# Design review: a minibinder for the KANL3/Tex30-type hydrolase domain

Target, a bacterial KANL3/Tex30 alpha/beta hydrolase-like domain: MTSQAQAASPFPGVRGLVFLGFPLHPAGRPSDERGKHLFEVKIPMLFLQGTRDDLANQQLLKALCERIGGCAALKLFQDADHSFHVPARTGRKDAEVRVELLDALADWIHVAISGNRVQTG

Starting binder, a 66-residue minibinder: QIEIYFEGDTLVFKDEDKVLRIPLPNQPNPPKVELEENGDERLEADEITVRKLRFDGKYFIEIIIK

Predicted complex (target, then binder):
């Protein structure tokens, strides 16, 4: 797993990591065991996660990011599943989620990475 | 400078003369999986590396910013 490799042997020159749909646990088996290596990651991380993602219990992921602290930011996308699709019955559109996802990524890169190397369009 | 946008369900990264197109995960059960040794996919550009990784029969995306 890439997060385990980063924790054990940090890559030089890496300024940040973003996860789309981080797999905290298998579907139907909530656990935070796969997140334990993240405490060793010392570069900024952004977690972009749907609230209906069955690979990451929302409360466990939120608690994990809070415990990791200042280098871990979490943005939740209401009603989005693992592929960032929303059910039609919610009244939300996938296009709305895509806009929110791009905005969150752009804002995080601009603020958190402060190197001014990346601009999102 | 890196541009990031969507073309339909595909997340696109453009860095000068390089373009990376990463489809968001949908059903990951292709008829035939052409595997790297671990089944993962990797795409690289100057300022950004994008990896499409597998867990529990589904894919997730990791973006590495340099």
């Amino acid at each position: 797993m890439t997060s385990q490799a980063q924790a054990a042997s940090p890559f030089p020159g890496v300024r940040g990591l973003v996860f789309l749909g981080f797999p905290l646990h298998p579907a139907g088996r909530p656990s935070d065991e796969r997140g334990k290596h993240l405490f060793e990651v010392k570069i900024p991380m952004l977690f972009l996660q749907g609230t209906r993602d069955d690979l990451a219990n929302q409360q466990l992921l939120k608690a994990l990011c809070e415990r990791i602290g200042g280098c871990a930011a979490l943005k939740l996308f209401q009603d989005a599943d693992h592929s960032f699709h929303v059910p039609a019955r919610t009244g939300r559109k996938d296009a709305e989620v895509r806009v929110e996802l791009l905005d969150a990524l752009a804002d995080w890169i601009h603020v958190a990475i402060s190197g001014n190397r990346v601009q999102t369009g | 400078q890196i541009e990031i946008y969507f073309e339909g369900d595909t997340l696109v990264f453009k860095d000068e003369d390089k373009v990376l197109r990463i489809p968001l995960p949908n059903q990951p059960n292709p008829p035939k999986v052409e595997l790297e040794e671990n089944g993962d996919e990797r795409l690289e550009a100057d300022e950004i590396t994008v990896r499409k990784l597998r867990f529990d029969g589904k894919y997730f995306i990791e973006i590495i910013i340099k």

## The site and the starting interface

The binding changes described here came from a computational model scoring interfaces that were themselves predicted; nothing was measured.

The site combined three surfaces. The first was a target strand, Arg15 to Leu20, with an exposed edge. The second was a largely greasy helical surface that included Leu102, Leu105, Ala106, Trp108, Ile109, Ala112 and Ile113, with Arg98 and Asp103 adding charge. The third was a group of loops containing Pro23, His25, Pro26, Asp54, Leu55 and His82.

The starting binder laid its last strand along the target's strand. Binder Ile61, Ile63 and Ile65 paired backbone to backbone with target Leu20, Val18 and Arg15/Gly16. Binder Ile4 and Phe6 covered parts of the helical surface. Toward the loops, binder Phe55 sat against target Pro23, His25, Pro26 and Arg34, while binder Lys58 formed a salt bridge with target Asp54. Each variant below was built on the baseline, meaning the best design up to that point.

## The loop-facing aromatics and the neighboring strands

The first variant combined two mutations, leucine 53 to lysine and phenylalanine 60 to tryptophan. Together they were predicted to be strongly beneficial, and the pair became the new baseline. Position 53, on strand 6, had no steady target contact before or after. On strand 7, Phe60 had rested on target Met1, Gly21 and Pro23; Trp60 kept Pro23 and took up Phe19 and Phe22. The larger aromatic surface probably suited this greasy patch. However, the whole pose also shifted: binder Asp15 gained a salt bridge with target Arg98, and Lys18 reached Val99, while Ile4 and Phe6 lost some helix contacts. The gain therefore cannot be assigned to one mutation.

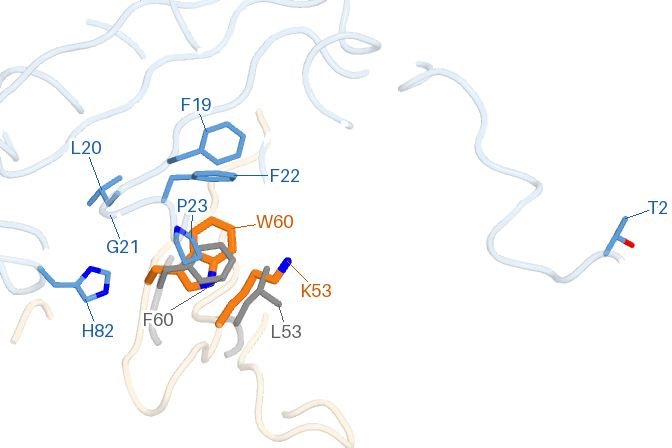
Phenylalanine 60 to tryptophan and leucine 53 to lysine near target Phe19, Phe22 and Pro23, with the old side chains in gray, the new ones in orange and the target's residues in blue. Dashes in these pictures mark polar contacts in a single prediction; the description keeps to bonds found in a majority of the models.

The next variant carried arginine 21 to tyrosine and isoleucine 48 to alanine. Predicted affinity decreased sharply, and the baseline stayed as it was. Residue 21, on strand 3, had no steady partner on the target in either form. Ile48, on strand 6, had made only slight contact with target Ile109 and Ile113, and Ala48 made none. Nearby, binder Leu20 lost target Leu105 and Ile65 lost Ala112. Alanine's smaller greasy surface may have weakened the packing here, but the tyrosine came with it and its share is unknown.

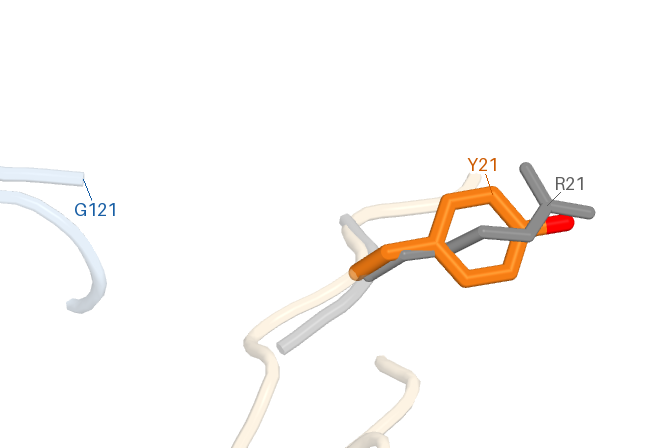
Arginine 21 to tyrosine, shown with target Gly121.

Lysine 18 to glutamic acid was then paired with phenylalanine 55 to glutamine. The variant was predicted to be neutral, so the baseline was kept. On strand 3, Lys18 had touched target Val99; Glu18 touched Val99 and Arg98. On strand 6, Gln55 held on to target Pro23 and Arg34 but gave up His25 and Pro26. The neighboring binder Asp56 exchanged its contacts with Pro26, Ala27 and Leu55 for a salt bridge with Arg34. New pairings of opposite charge near the two arginines may have offset the lost aromatic packing.

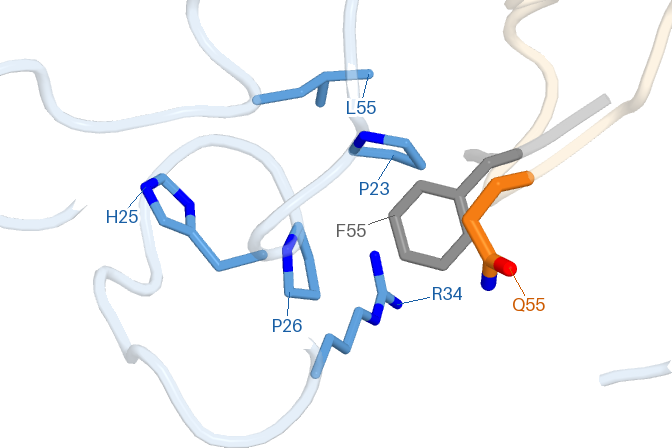
Phenylalanine 55 to glutamine beside target Pro23, His25, Pro26 and Arg34.

## The strand paired with the target's edge

Leucine 24 to tyrosine and isoleucine 65 to proline were tried together. The combination was predicted to be highly damaging and was not carried forward. Leu24, in a loop, had only grazed target Ile113. Ile65, on strand 7, had paired through its backbone with target Arg15 and Gly16 while its side chain rested on Gly16, Ile109 and Ala112. The model could not place either new residue with confidence, so their contacts are unknown. Proline is a poor fit for a hydrogen-bonded strand, which is a likely reason for the loss, though the tyrosine was not tested separately.

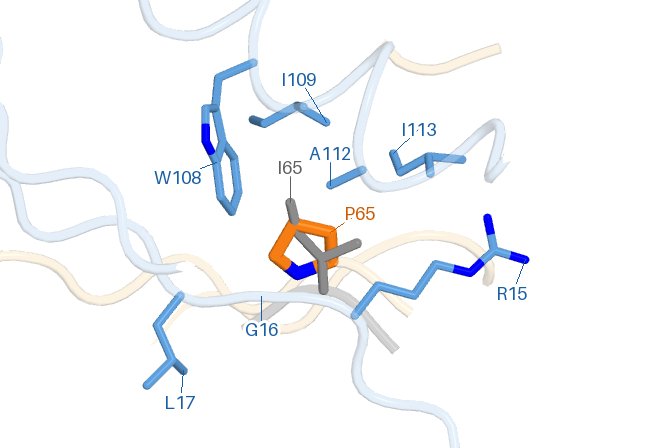
Isoleucine 65 to proline near target Arg15, Gly16, Ile109 and Ala112.

Two mutations on the same strand followed, isoleucine 61 to tyrosine and isoleucine 63 to methionine. They were predicted to be severely deleterious as a pair, leaving the baseline unchanged. The backbone pairing with target Leu20 and Val18 survived. Met63 kept Val18 and Leu105 and added Leu20, while Tyr61 still lay on Leu20. Elsewhere, binder Leu20 lost target Leu105, Trp60 lost Phe19, and Ile22 gained Ala106. These modest exchanges do not account for so large a drop.

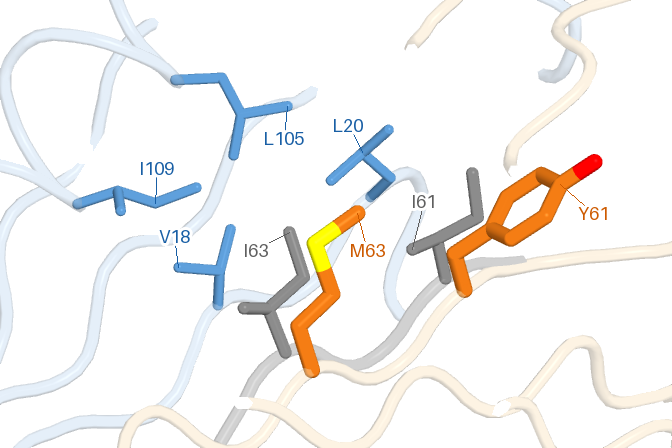
Isoleucine 63 to methionine and isoleucine 61 to tyrosine near target Val18, Leu20, Leu105 and Ile109.

## The strand facing the target's helices

This variant joined leucine 20 to valine with lysine 52 to leucine. Predicted affinity increased, a plain gain, and both mutations entered the baseline. Leu20, on strand 3, had packed against target Leu105 and Ala106; Val20 kept Ala106 and exchanged Leu105 for Leu102. Residue 52, on strand 6, had no steady target contact in either form. Valine's smaller side chain may have fitted this part of the helical surface more easily, but the contacts do not settle which mutation helped.

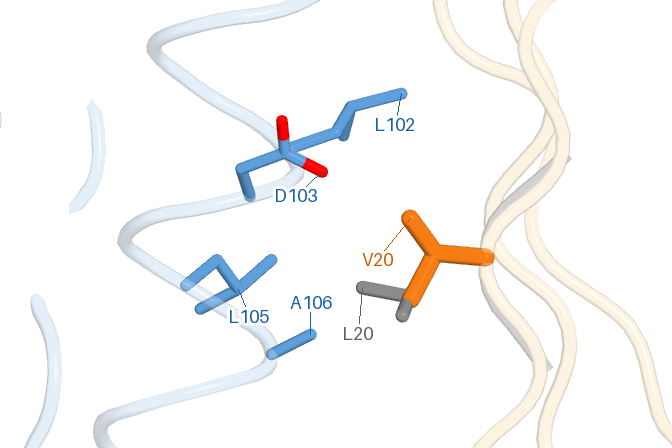
Leucine 20 to valine against target Leu102, Leu105 and Ala106.

Isoleucine 22 to tyrosine was next combined with isoleucine 63 to histidine. This was predicted to be very harmful, and the baseline held. Ile22, on strand 3, had rested on target Ile109. Ile63, on strand 7, had packed against Val18, Leu105 and Ile109 while pairing with Val18 through its backbone. Neither replacement was placed confidently, so what they touched cannot be said. A polar histidine was probably a poor substitute among those greasy target residues, although the tyrosine may also have contributed.

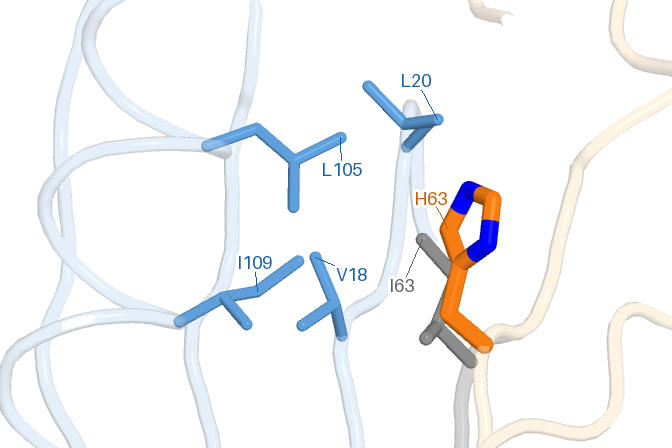
Isoleucine 63 to histidine near target Val18, Leu105 and Ile109.

## The strand core and its charged surroundings

Aspartic acid 17 to arginine and isoleucine 63 to valine formed the next variant. It was predicted to be tolerated, with no meaningful change, and the baseline was retained. Asp17, in a loop, had no steady target contact; Arg17 lay against target Ala95 and formed a salt bridge with Glu96. Val63 kept its backbone pairing and packing with Val18 but lost Leu105 and Ile109. The new pairing of opposite charges may have balanced the smaller greasy contact.

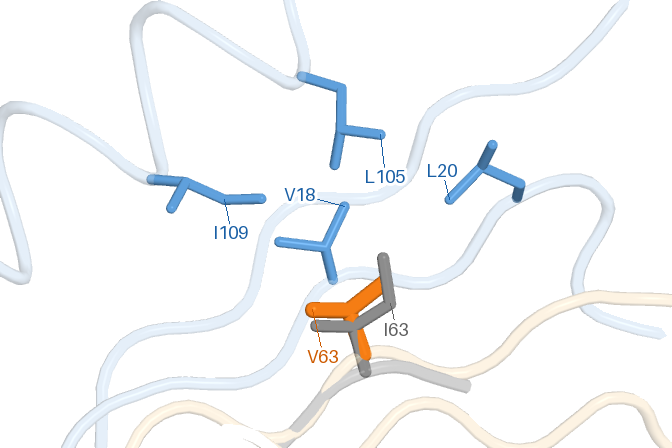
Isoleucine 63 to valine, with target Val18, Leu20, Leu105 and Ile109 around it.

The same valine at position 63 was then tested with lysine 58 to arginine. Again the prediction was neutral, and nothing was carried forward. Arg58, on strand 7, preserved the salt bridge with target Asp54 and the contacts with Leu55 and His82, as expected when one positive side chain replaces another. Val63 kept Val18 and Ile109 but lost Leu105, and binder Ile65 lost target Trp108. The strand appeared to absorb the loss of a little greasy bulk.

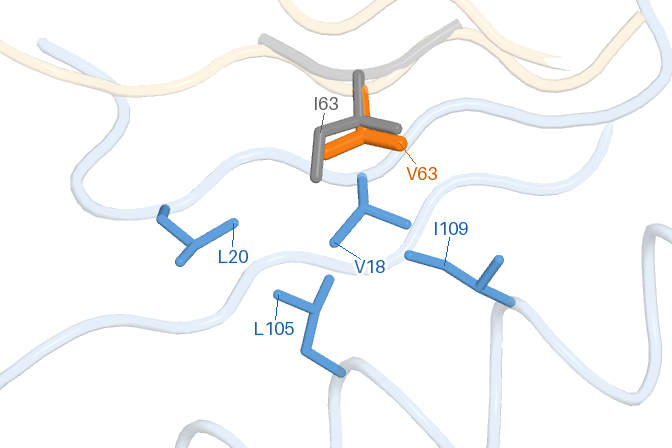
Isoleucine 63 to valine on the paired strand, facing target Val18, Leu105 and Ile109.

Aspartic acid 17 to arginine and lysine 58 to arginine were also combined. Predicted affinity was essentially unchanged, and the baseline stood. Arg17 again met target Ala95 and Glu96, and Arg58 repeated lysine's contacts with Asp54, Leu55 and His82. Binder Ile2 and Glu16 gained target Arg98, while binder Lys66 lost its backbone hydrogen bond to Arg15. Extra charge pairing at the edge brought no predicted advantage, perhaps because that lost bond offset it.

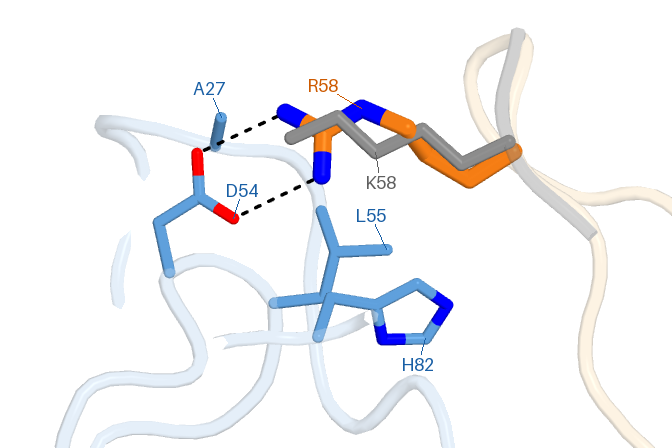
Lysine 58 to arginine beside target Asp54, Leu55 and His82.

Aspartic acid 17 to arginine returned with tyrosine 59 to proline. The pair was predicted to be harmless, and the baseline did not move. Arg17 touched target Ala95, this time without the salt bridge to Glu96. Residue 59, on strand 7, kept the hydrogen bond from its backbone to target His82, which may explain why proline was accepted there. Binder Asp56 did lose its contacts with target Pro26, Ala27 and Leu55, with no visible penalty.

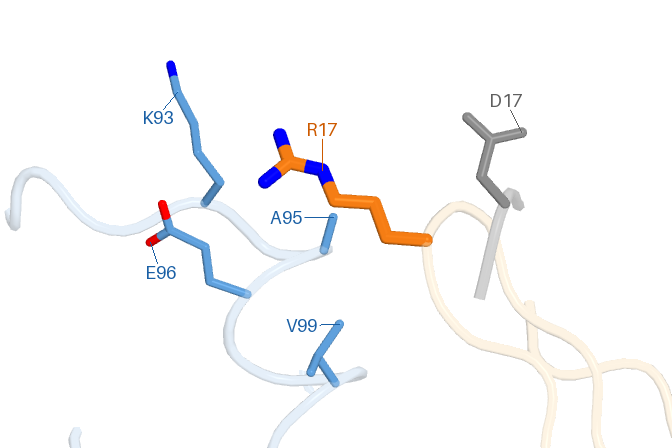
Aspartic acid 17 to arginine near target Ala95 and Glu96.

## The helical surface and the ends of the interface

Lysine 18 to tryptophan and isoleucine 65 to tryptophan came together in the following variant. It was predicted to be profoundly deleterious, so the baseline remained. Lys18 had contacted target Val99 and Leu102 and formed a salt bridge with Asp103; Trp18 had no steady contact. Trp65 kept its backbone pairing with Arg15 and Gly16 and its contact with Ile109, but gave up Gly16, Trp108 and Ala112 as packing partners while gaining Ile113. The pose shifted, moving the binder's first residues toward target Arg117 and Gln119 and breaking the Asp15 to Arg98 salt bridge. Two bulky replacements were probably too large to fit without that disturbance.

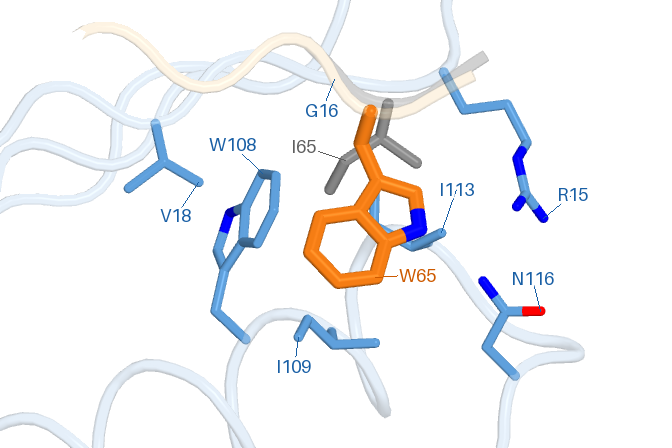
Isoleucine 65 to tryptophan near target Gly16, Trp108, Ile109 and Ile113.

Arginine 51 to lysine was joined with tryptophan 60 to arginine. Predicted affinity decreased plainly, and the mutations were dropped. Residue 51, on strand 6, had no steady target contact in either form. Trp60 had covered target Phe19, Phe22 and Pro23; Arg60 kept only Pro23 and came close to Arg34, another positive charge. Losing aromatic contact and placing like charges together likely hurt, although the lysine was never separated from it.

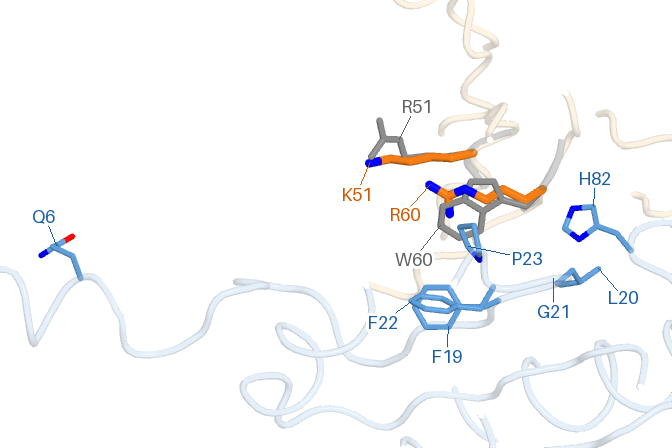
Tryptophan 60 to arginine and arginine 51 to lysine near target Phe19, Phe22 and Pro23.

Next came isoleucine 2 to glutamic acid with isoleucine 63 to leucine. This was predicted to be extremely harmful, and the baseline was unaffected. Ile2, in the opening loop, had rested on target Leu102; Glu2 had no steady contact. Leu63 kept Val18 and Leu105 but lost Ile109. Binder Val20 also lost target Ala106, and Ile65 lost Trp108. A charged side chain was probably unsuited to replacing a greasy one beside Leu102, but leucine 63 could share the blame.

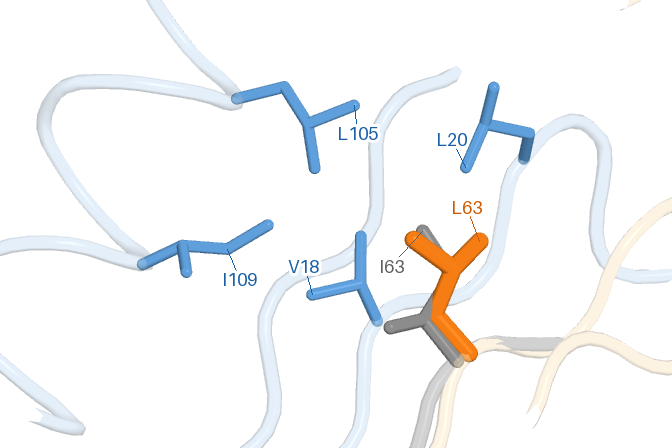
Isoleucine 63 to leucine beside target Val18, Leu105 and Ile109.

Glutamine 1 to tryptophan was paired with valine 20 to isoleucine. The result was predicted to be markedly damaging, and the baseline was kept. Gln1 had only brushed target Arg98, whereas Trp1 lay on Ser83 and Phe84. Ile20 touched the same target residues as valine, Leu102 and Ala106. Binder Phe13 gained Ile109 and Asp17 gained Ala95, while Ile65 lost Trp108. On contacts alone, the size of the fall remains unexplained.

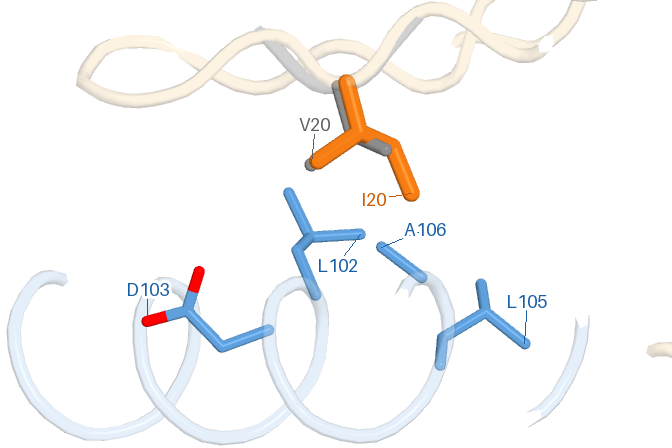
Valine 20 to isoleucine against target Leu102, Leu105 and Ala106.

## The charged rim

Lysine 18 to arginine was tested with aspartic acid 56 to leucine. The variant was predicted to be neutral, leaving the baseline in place. Arg18 reproduced lysine's contacts with target Val99 and Leu102 and its salt bridge with Asp103, consistent with the conserved positive charge. Leu56, in a loop, still touched Pro26 but lost Leu55 and the side-chain hydrogen bond to the backbone of Ala27. Binder Lys58 also lost target His82, again without a clear cost.

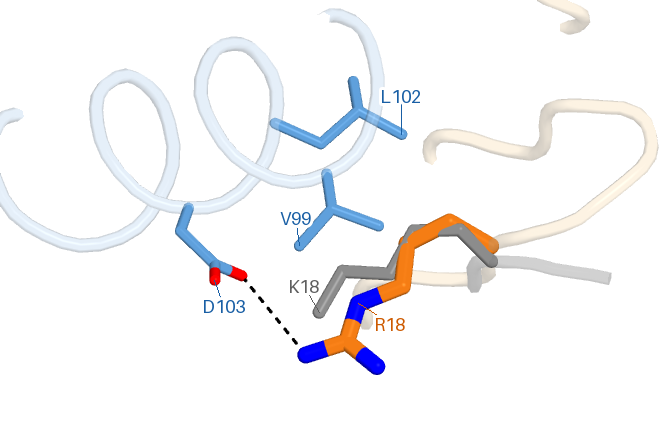
Lysine 18 to arginine near target Val99, Leu102 and Asp103.

Arginine 51 to glutamic acid accompanied isoleucine 63 to valine. The prediction was one of tolerance, and the baseline was unchanged. Reversing the charge at position 51 created no steady target contact, which fits its small effect. Val63 held its backbone pairing and its contacts with Val18 and Ile109, losing Leu105; binder Ile65 lost Trp108.

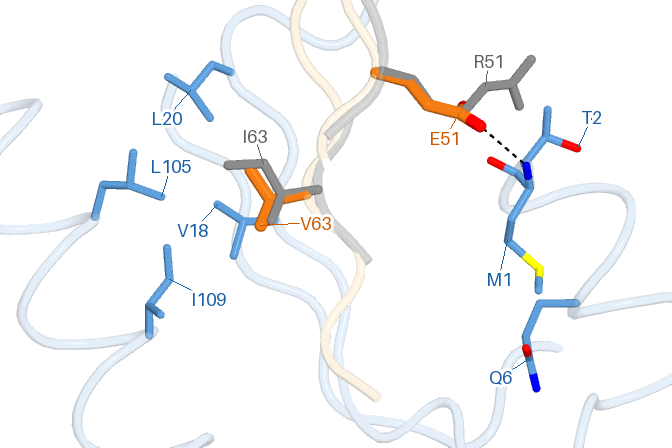
Isoleucine 63 to valine and arginine 51 to glutamic acid, with target Val18, Leu105 and Ile109 among the residues drawn.

Glutamine 1 to histidine was combined with lysine 58 to arginine. Predicted affinity neither rose nor fell appreciably, and the baseline was retained. His1 brushed target Arg98 much as glutamine had. Arg58 once more kept the salt bridge with Asp54 and the contacts with Leu55 and His82. Only binder Asp56 lost a contact, with target Leu55. With so little altered, a flat result was unsurprising.

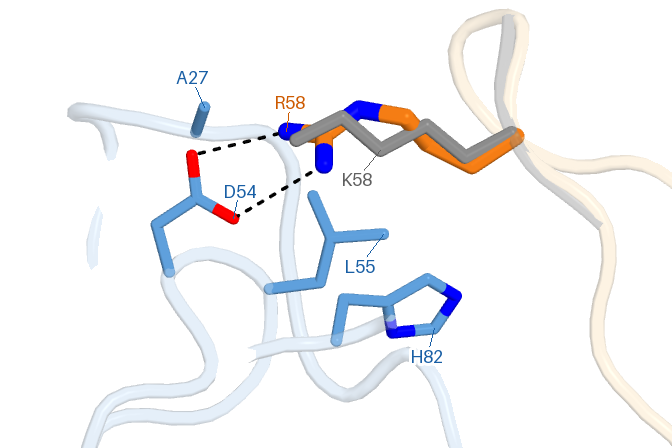
Lysine 58 to arginine, shown with target Ala27, Asp54, Leu55 and His82.

## The final design

The best design carried leucine 20 to valine, lysine 52 to leucine, leucine 53 to lysine and phenylalanine 60 to tryptophan. It was predicted to bind far better than the starting design, and its modelled interface was confident.

Final binder: QIEIYFEGDTLVFKDEDKVVRIPLPNQPNPPKVELEENGDERLEADEITVRLKRFDGKYWIEIIIK

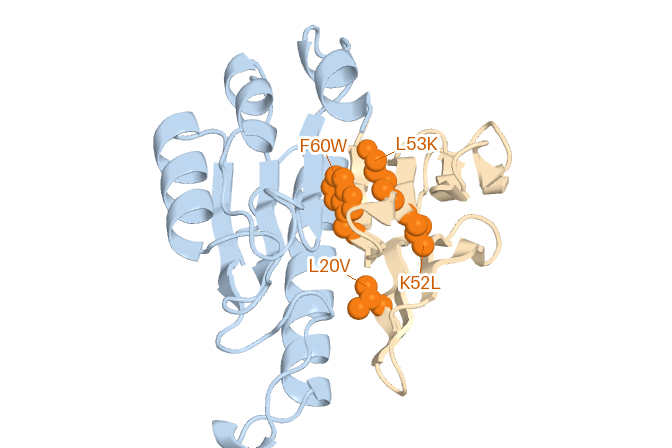
The whole final complex, with the target in pale blue, the binder in pale orange and the side chains that differ from the start as orange spheres.

## What this target wants from a binder

The predictions favored a greasy strand paired with the target's Arg15 to Leu20 edge. At binder position 63, isoleucine or valine served well; methionine, leucine and histidine appeared only in damaging pairs. At position 65, isoleucine was the safe choice, since proline and tryptophan both accompanied large predicted losses. Proline was tolerated at position 59, so the strand's positions were not equally sensitive.

Toward the target's helices, the predictions favored compact, greasy side chains: valine at 20, and isoleucine at 2, 22 and 48. Changes at each of these positions, including isoleucine at 20, occurred in harmful pairs, so caution is warranted even though no single mutation was proven responsible.

Near target Phe19, Phe22 and Pro23, a broad aromatic at position 60 looked best. Tryptophan belonged to the strongest gain, and arginine to a loss. Phenylalanine at 55 was useful but replaceable by glutamine in the one pairing tested.

The charged rim was more forgiving. Position 58 accepted lysine or arginine opposite target Asp54. Position 18 accepted lysine or arginine near Asp103, and glutamic acid was tolerated in an earlier baseline, but tryptophan came with a severe loss. Arginine at 17 could reach Glu96, yet never produced a predicted gain.

For the next round, the predictions favor preserving the paired strand, the compact greasy contacts and the tryptophan. They advise against bulky, polar or charged replacements within that core, and against expecting extra rim charges alone to improve binding. Testing the paired mutations singly would show which of these lessons hold.